# Residue replacements in a nanobody against a PTS enzyme IIB component

The target was the bacterial phosphotransferase system (PTS) lichenan-specific enzyme IIB component.

Target sequence: MKILLVCAGGMSTSLVMKKIRAAFGEDEADWSVNADSVENLEQIIDDYDVVLLGPQIGYKKNQLLEMAKEKNKPLDVINSMDYGMGNGINILKQIKKMINK

Starting nanobody, numbered sequentially along the chain: QVQLQESGGGLVQTGGSLRLSCKASGRISRIRSMAWSRQAPGKQREFVASIDVDVGYTYYSGSVKGRFTVSRDNAKETVYLQMNDLKPEDSAVYYCAADEVSYGFGYDPDYDYWGRGTQVTVSS

In silico complex, binder last:
Amino acid sequence: MKILLVCAGGMSTSLVMKKIRAAFGEDEADWSVNADSVENLEQIIDDYDVVLLGPQIGYKKNQLLEMAKEKNKPLDVINSMDYGMGNGINILKQIKKMINK
Amino acid sequence: QVQLQESGGGLVQTGGSLRLSCKASGRISRIRSMAWSRQAPGKQREFVASIDVDVGYTYYSGSVKGRFTVSRDNAKETVYLQMNDLKPEDSAVYYCAADEVSYGFGYDPDYDYWGRGTQVTVSS
Repeated sequence: MKILLVCAGGMSTSLVMKKIRAAFGEDEADWSVNADSVENLEQIIDDYDVVLLGPQIGYKKNQLLEMAKEKNKPLDVINSMDYGMGNGINILKQIKKMINK
Repeated sequence: QVQLQESGGGLVQTGGSLRLSCKASGRISRIRSMAWSRQAPGKQREFVASIDVDVGYTYYSGSVKGRFTVSRDNAKETVYLQMNDLKPEDSAVYYCAADEVSYGFGYDPDYDYWGRGTQVTVSS
């Protein structure tokens, strides 16, 4: 599974990504976490299996969801409490529900 | 457990070119991004370029976009920085960096692994 986090960037994004990566077990051994900007999403979405929006850009969900559905890519906003706390375990659980694992 | 070794630095005249190499060794199977940063004396380290070593997307700082090209070999062990149209302000120690996650922002995040650096000096 290739996970794309779409957000505004910055150090909190890097920390959250590392917390998600740290939650990986044997079942996720070949999974990856990438981040990019919303401006690049349409160009790159085909290379990813699941898309998460950072809470700060959650207002863009409705704009992006039709494009993501056309490409059969699950897209949702990261739970804002889990993002703020860096709760990588809960964010990984959210990801697994989005991809039905 | 990941080691990065830069090479290819040196002295070059304004308008010239250099190609830097960075070889990754150790437990590299989890590396998802490799990058170049630079630091001139008395300045903060700044992002230059990065590449996602799996899907191949590249990212550049505004100061080098159009002049520098980051690439990787097919084995994904080595990343290159082709530097063209070099200017005196490009003079710096260039560091290779790597991480297990891929940043798609043209920022200088705090990478987990760093090389020792290679000096690039551009004379006028």

All structures and binding effects described here were predicted by computation, and none was measured experimentally.

## Step 1. D52N, Y57R, Y103F, G104A

Combining D52N and Y57R in CDR2 with Y103F and G104A in CDR3 greatly increased predicted affinity. Arg57 traded the tyrosine's hydrogen bond to target Asp47 for a salt bridge with target Asp36, while Asn52 kept the bond to target Asn34. A more positive CDR2 plausibly suited this acidic patch. Phe103 lost a hydrogen bond to target Ser14 but still rested against it, and Ala104 lost a backbone bond to target Ala35. No single replacement could be credited, and all four entered the current lead.

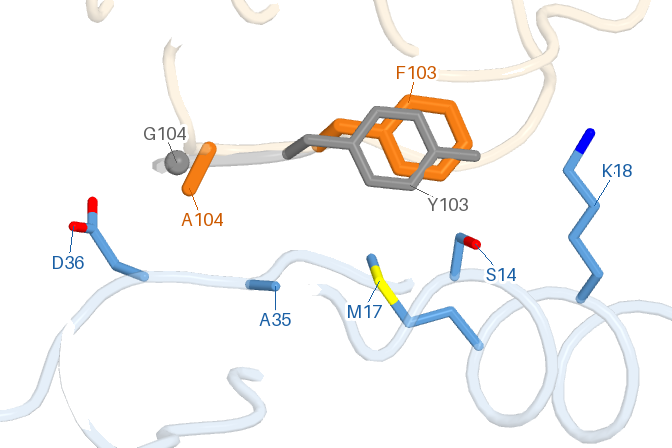
Y103F and G104A, with old side chains in gray, new ones in orange, and target Ser14, Met17, Lys18, Ala35 and Asp36 in blue. The close-ups each come from a single predicted structure, whose polar contacts are dashed; the discussion ignores those that don't recur across predictions.

## Step 2. V53L, D54N, A104G

Predicted affinity increased with V53L, D54N and the reversion A104G. Gly104 restored the backbone hydrogen bond to target Ala35, perhaps because glycine let the loop fit along the strand. Asn54 only grazed target Ser32, to which the aspartate had bonded, and binder residue 53 had no stable contact in either form. All three were carried forward.

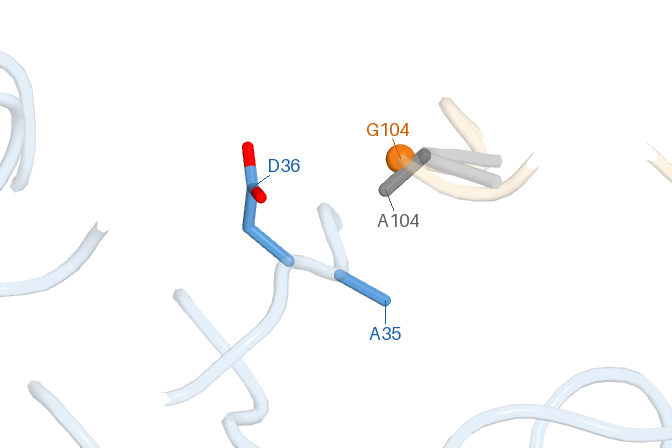
A104G beside target Ala35 and Asp36.

## Step 3. R30E, D112K

The charge reversals R30E in CDR1 and D112K in CDR3 sharply decreased predicted affinity and were discarded. No reliable pose emerged. Binder Arg30 had sat near the like-charged target Arg21, but any relief there may have been outweighed by putting a positive charge where binder Asp112 had paired with target Lys18.

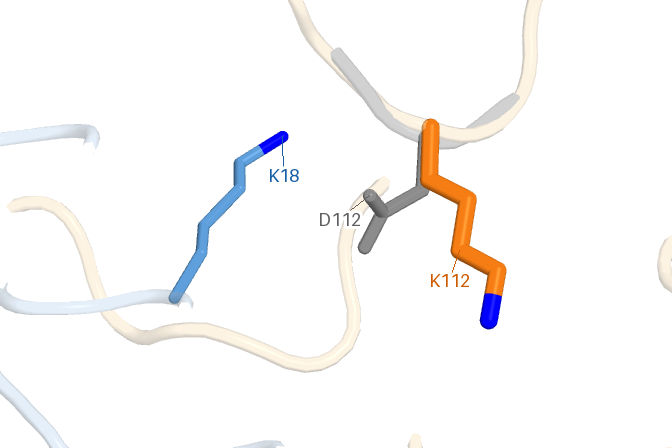
D112K near target Lys18, with the variant overlaid on the earlier pose.

## Step 4. R30L, R32P, F105N, Y107V

With R30L, R32P, F105N and Y107V, predicted affinity decreased steeply. Binder Phe105 had covered target Cys7 to Gly9 and Ala35 to Ser37, whereas the small, polar asparagine hardly reached the surface. Pro32 and Val107 lost their predecessors' hydrogen bonds to the target backbone, and Leu30 only brushed target Arg21. The current lead was kept.

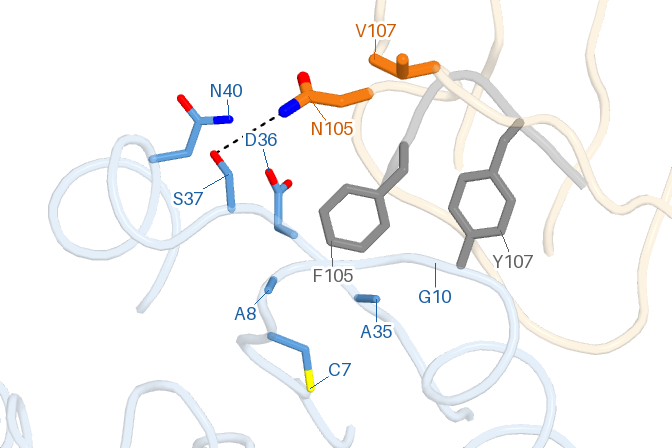
F105N and Y107V near target Cys7, Gly10, Asp36 and Ser37.

## Step 5. R32S, S102A

R32S and S102A together increased predicted affinity. Like the serine, Ala102 bonded through its backbone to target Val33 and Ala35, so this pairing needed no hydroxyl. Binder Ser32 gave up the arginine's bonds to target Ala29 and Trp31. Elsewhere, binder Asn54 gained a hydrogen bond to target Asn34 and binder Val101 met target Lys18, which may have compensated. This variant became the current lead.

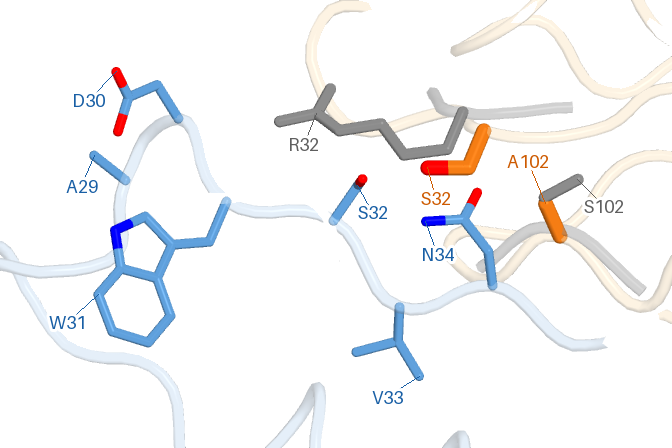
S102A and R32S along target Ala29 to Asn34.

## Step 6. N54D, F105H

A large decrease in predicted affinity followed N54D and F105H, and neither was kept. Asp54 still bonded to target Asn34, but His105 lost the phenylalanine's packing against target Cys7, Asp36 and Ser37, possibly because its ring was more polar. Binder Arg57 also switched from target Asp36 to Asp47.

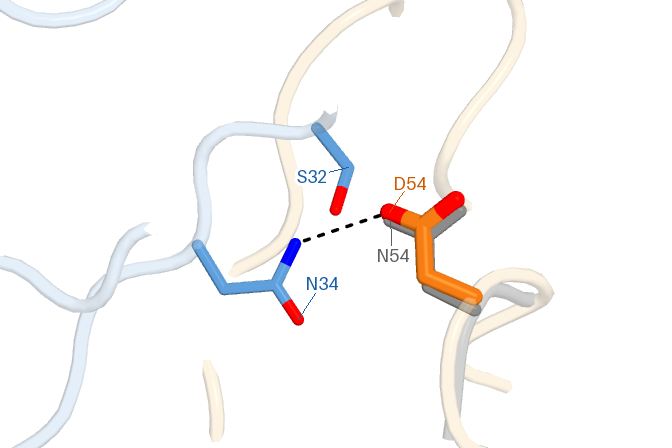
N54D beside target Ser32 and Asn34.

## Step 7. N52D, R57Y, A102S

The reversions N52D, R57Y and A102S strongly decreased predicted affinity. Binder residues 52 and 102 kept their contacts, while Tyr57 bonded to target Asp47 in place of the salt bridge with target Asp36. Removing a positive charge and adding a negative one probably suited this acidic surface poorly. The current lead stood.

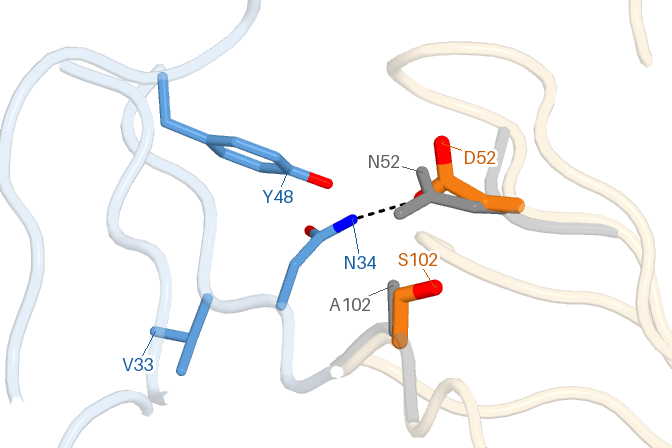
A102S and N52D with target Val33, Asn34 and Tyr48.

## Step 8. E100W, F105K, Y107I

Predicted affinity was essentially unchanged by E100W, F105K and Y107I, which were not adopted. Lys105 made backbone hydrogen bonds with target Asp36 and Ser37, and Ile107 settled against target Cys7 and Ala35, perhaps making up for the missing phenyl ring. Trp100, like the glutamate, only skimmed target Arg21.

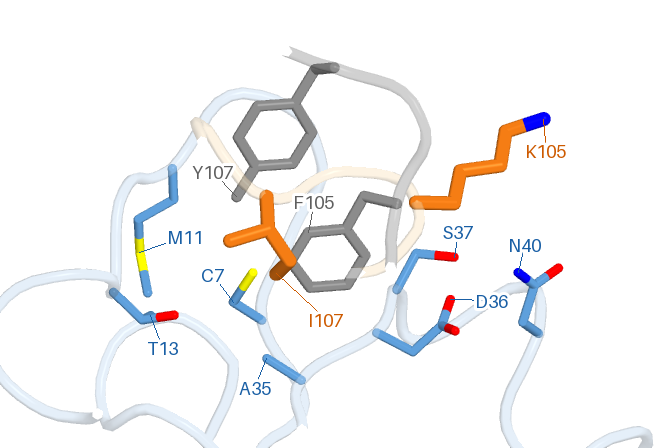
Y107I and F105K near target Cys7, Ala35, Asp36 and Ser37, with the old binder overlaid on the new pose.

## Step 9. N52D, A102S, F103Y, Y107S

Introducing N52D, A102S, F103Y and Y107S decreased predicted affinity markedly. Asp52 lost the hydrogen bond to target Asn34, the short Ser107 no longer reached target Ser12, and binder Arg57 left target Asp36. A new bond from Tyr103 to the backbone of target Gly10 apparently could not offset these losses, and the set was dropped.

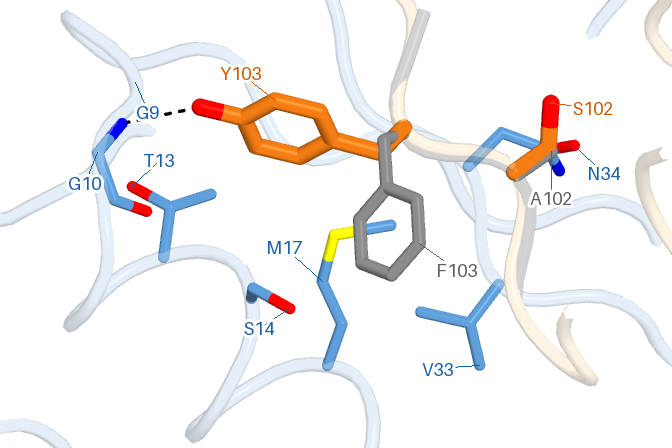
F103Y and A102S with target Gly10, Thr13, Ser14, Val33 and Asn34.

## Step 10. N54S, D110G

N54S and D110G left predicted affinity about level and were not carried forward. Gly110 preserved the hydrogen bond to target Lys18, which was made through the backbone. Ser54 lost the bond to target Asn34, suggesting that this contact was dispensable here.

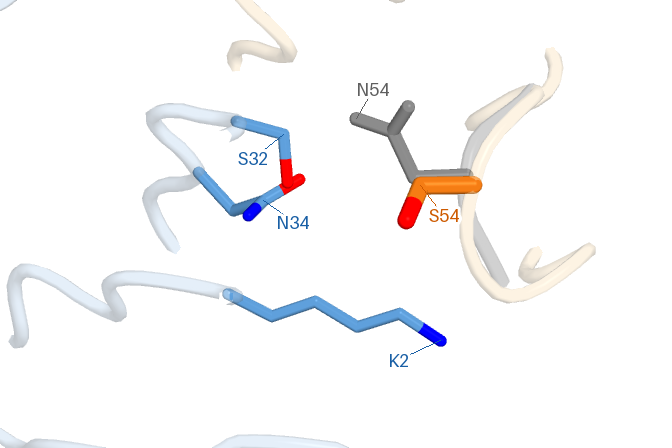
N54S near target Lys2, Ser32 and Asn34.

## Step 11. R57Y, D99W

Pairing R57Y with D99W in CDR3 greatly decreased predicted affinity, and the binder could not be placed with confidence. Both replacements removed a charge that had formed a salt bridge, with target Asp36 and Lys18 respectively, a likely cause of the loss. Neither was retained.

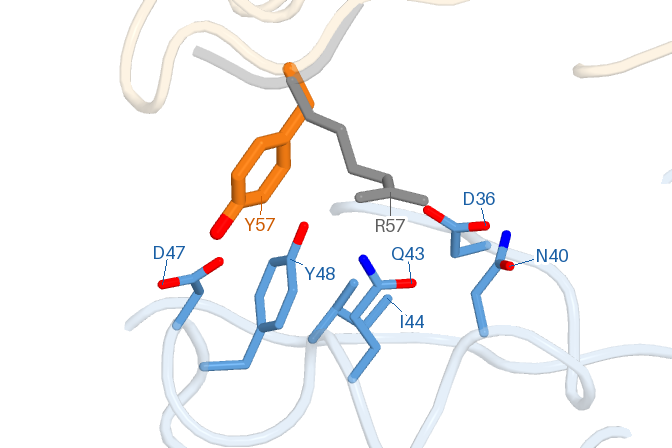
R57Y near target Asp36, Ile44 and Asp47, with the variant overlaid on the earlier pose.

## Step 12. Y59D, F103Y, Y107F, D112L

Predicted affinity decreased substantially with Y59D, F103Y, Y107F and D112L. In CDR2, Tyr59 had hydrogen-bonded to target Asp36; the aspartate, shorter and of the same charge as that partner, made no lasting contact. Leu112 could not pair with target Lys18, and Phe107 came away from target Ser12. The current lead remained.

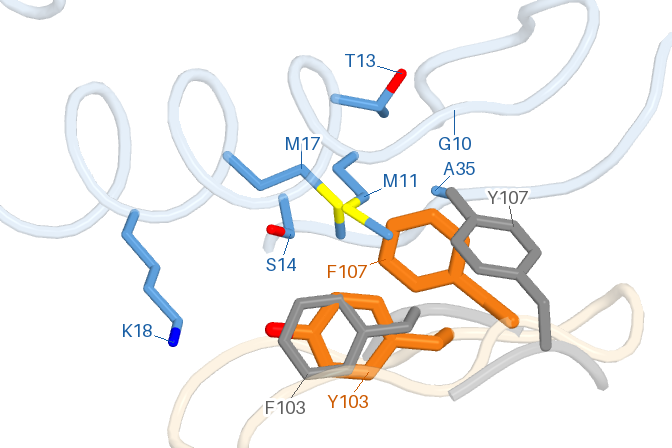
F103Y and Y107F near target Gly10, Ser14, Met17 and Lys18.

## Step 13. V101M, F105K

V101M with F105K decreased predicted affinity, and the pair was set aside. Binder Val101 had nestled among target Met17, Lys18, Arg21 and Val33, but the longer methionine touched only the first two, and binder Asp99 lost its salt bridge. Lys105 also lacked the nearby Ile107 that may have compensated in step 8.

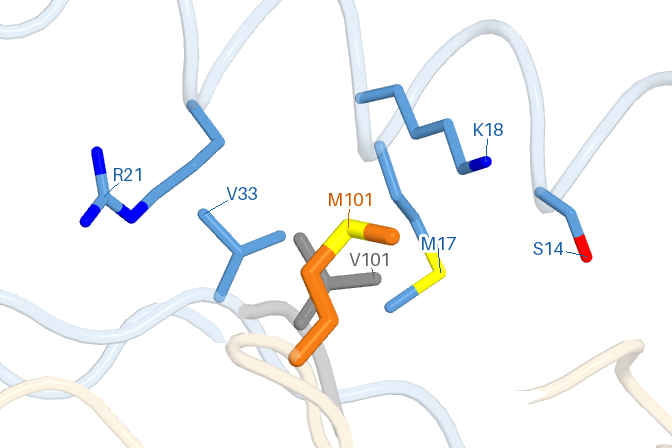
V101M among target Ser14, Met17, Lys18, Arg21 and Val33.

## Step 14. V55I, F103G, Y111F, D112A

After V55I, F103G, Y111F and D112A, predicted affinity decreased. Ile55 in CDR2 matched the valine's contacts with target Asp47 and Tyr48, and binder residue 111 had been peripheral. The likelier causes were losing the Phe103 ring from the target helix and the salt bridge from binder Asp112 to target Lys18. None was kept.

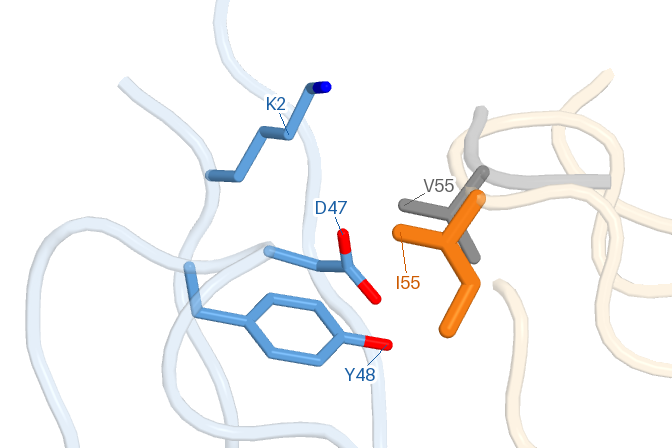
V55I beside target Lys2, Asp47 and Tyr48.

## Step 15. R57E, E100Q, F105Q, D112Y

R57E, E100Q, F105Q and D112Y produced a steep decrease in predicted affinity and were rejected. The pose shifted, the salt bridges from binder residues 57 and 112 disappeared, and Glu57 brought a negative charge close to target Asp47. Gln105, like the earlier asparagine, made only glancing contact.

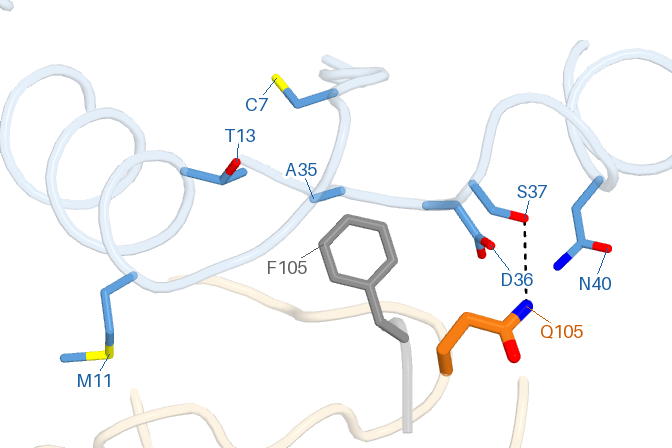
F105Q near target Cys7, Asp36, Ser37 and Asn40.

## Step 16. V55G, D99L, F105Y, Y107F

Predicted affinity decreased sharply with V55G, D99L, F105Y and Y107F, leaving the current lead in place. Without a trustworthy pose, new contacts could not explain the result. As in step 11, losing the salt bridge from binder Asp99 to target Lys18 may have contributed.

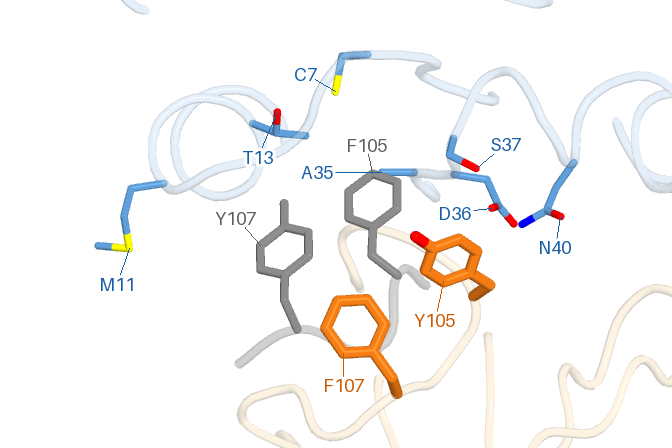
F105Y and Y107F near target Cys7, Met11, Asp36 and Ser37.

## Step 17. N52T, V101M

N52T and V101M greatly decreased predicted affinity and were discarded. The binding mode was uncertain. Threonine may have been too short to bond to target Asn34, and methionine may have fitted poorly against the target helix, consistent with step 13.

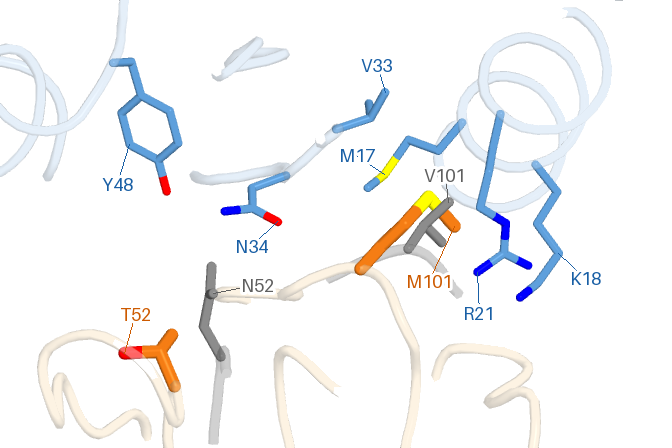
V101M and N52T with target Met17, Lys18, Arg21 and Asn34.

## Step 18. S32N, Y59R, E100W, A102T

The binder replacements S32N, Y59R, E100W and A102T strongly decreased predicted affinity and were not adopted. Asn32 bonded to target Asn34, Arg59 formed a salt bridge with target Asp36, and Trp100 lay against target Arg21. However, Thr102 lost the backbone bond to target Val33, perhaps because its branched side chain disturbed the strand pairing, and binder Val55 left target Tyr48.

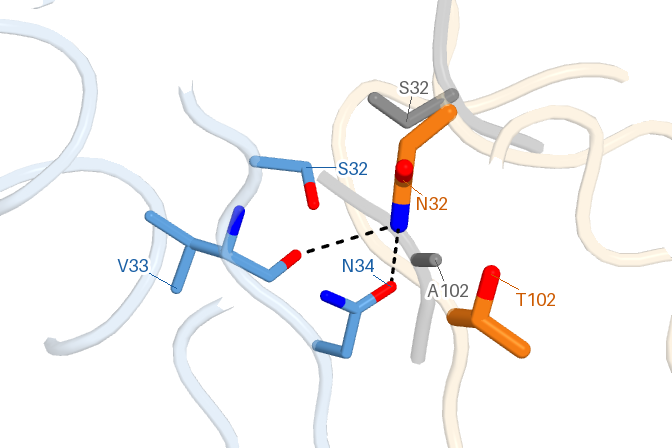
Binder A102T and S32N beside target Ser32, Val33 and Asn34.

## Final design and interface preferences

The best design came from step 5 and carried R32S, D52N, V53L, D54N, Y57R, S102A and Y103F. Its predicted affinity was far above that of the start, and its interface was modelled with confidence.

Final sequence: QVQLQESGGGLVQTGGSLRLSCKASGRISRISSMAWSRQAPGKQREFVASINLNVGRTYYSGSVKGRFTVSRDNAKETVYLQMNDLKPEDSAVYYCAADEVAFGFGYDPDYDYWGRGTQVTVSS

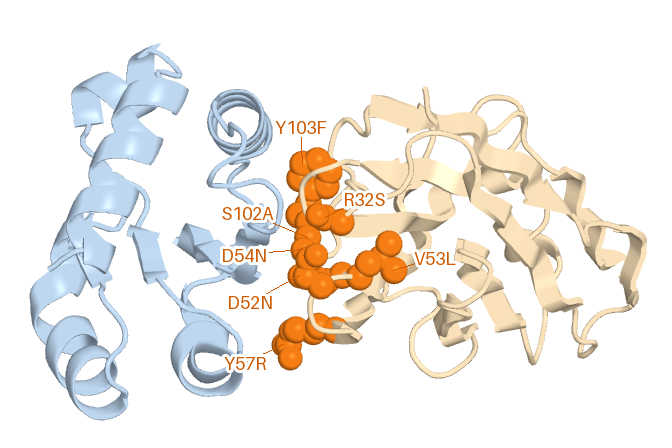
The final complex, with the target in pale blue, the binder in pale orange and side chains differing from the start as orange spheres.

Because replacements came in groups, preferences at single positions were inferred. In CDR3, the predictions favored small residues at 102 and 104 for backbone pairing with target Val33 and Ala35, and nonpolar Val101 and Phe103 against the target helix. They also favored acidic residues at 99 and 112 for target Lys18, and hydrophobic cover for target Cys7, supplied by binder Phe105. In CDR2, they favored neutral Asn52 facing target Asn34, an aliphatic residue at 55 against target Tyr48, and Arg57 and Tyr59 engaging target Asp36. Binder positions 54, 100 and 110 appeared more tolerant.

The predictions argued against adding negative charge to CDR2, removing either acidic partner of target Lys18, enlarging binder residues 101 or 102, and making binder residue 105 polar without replacing its packing.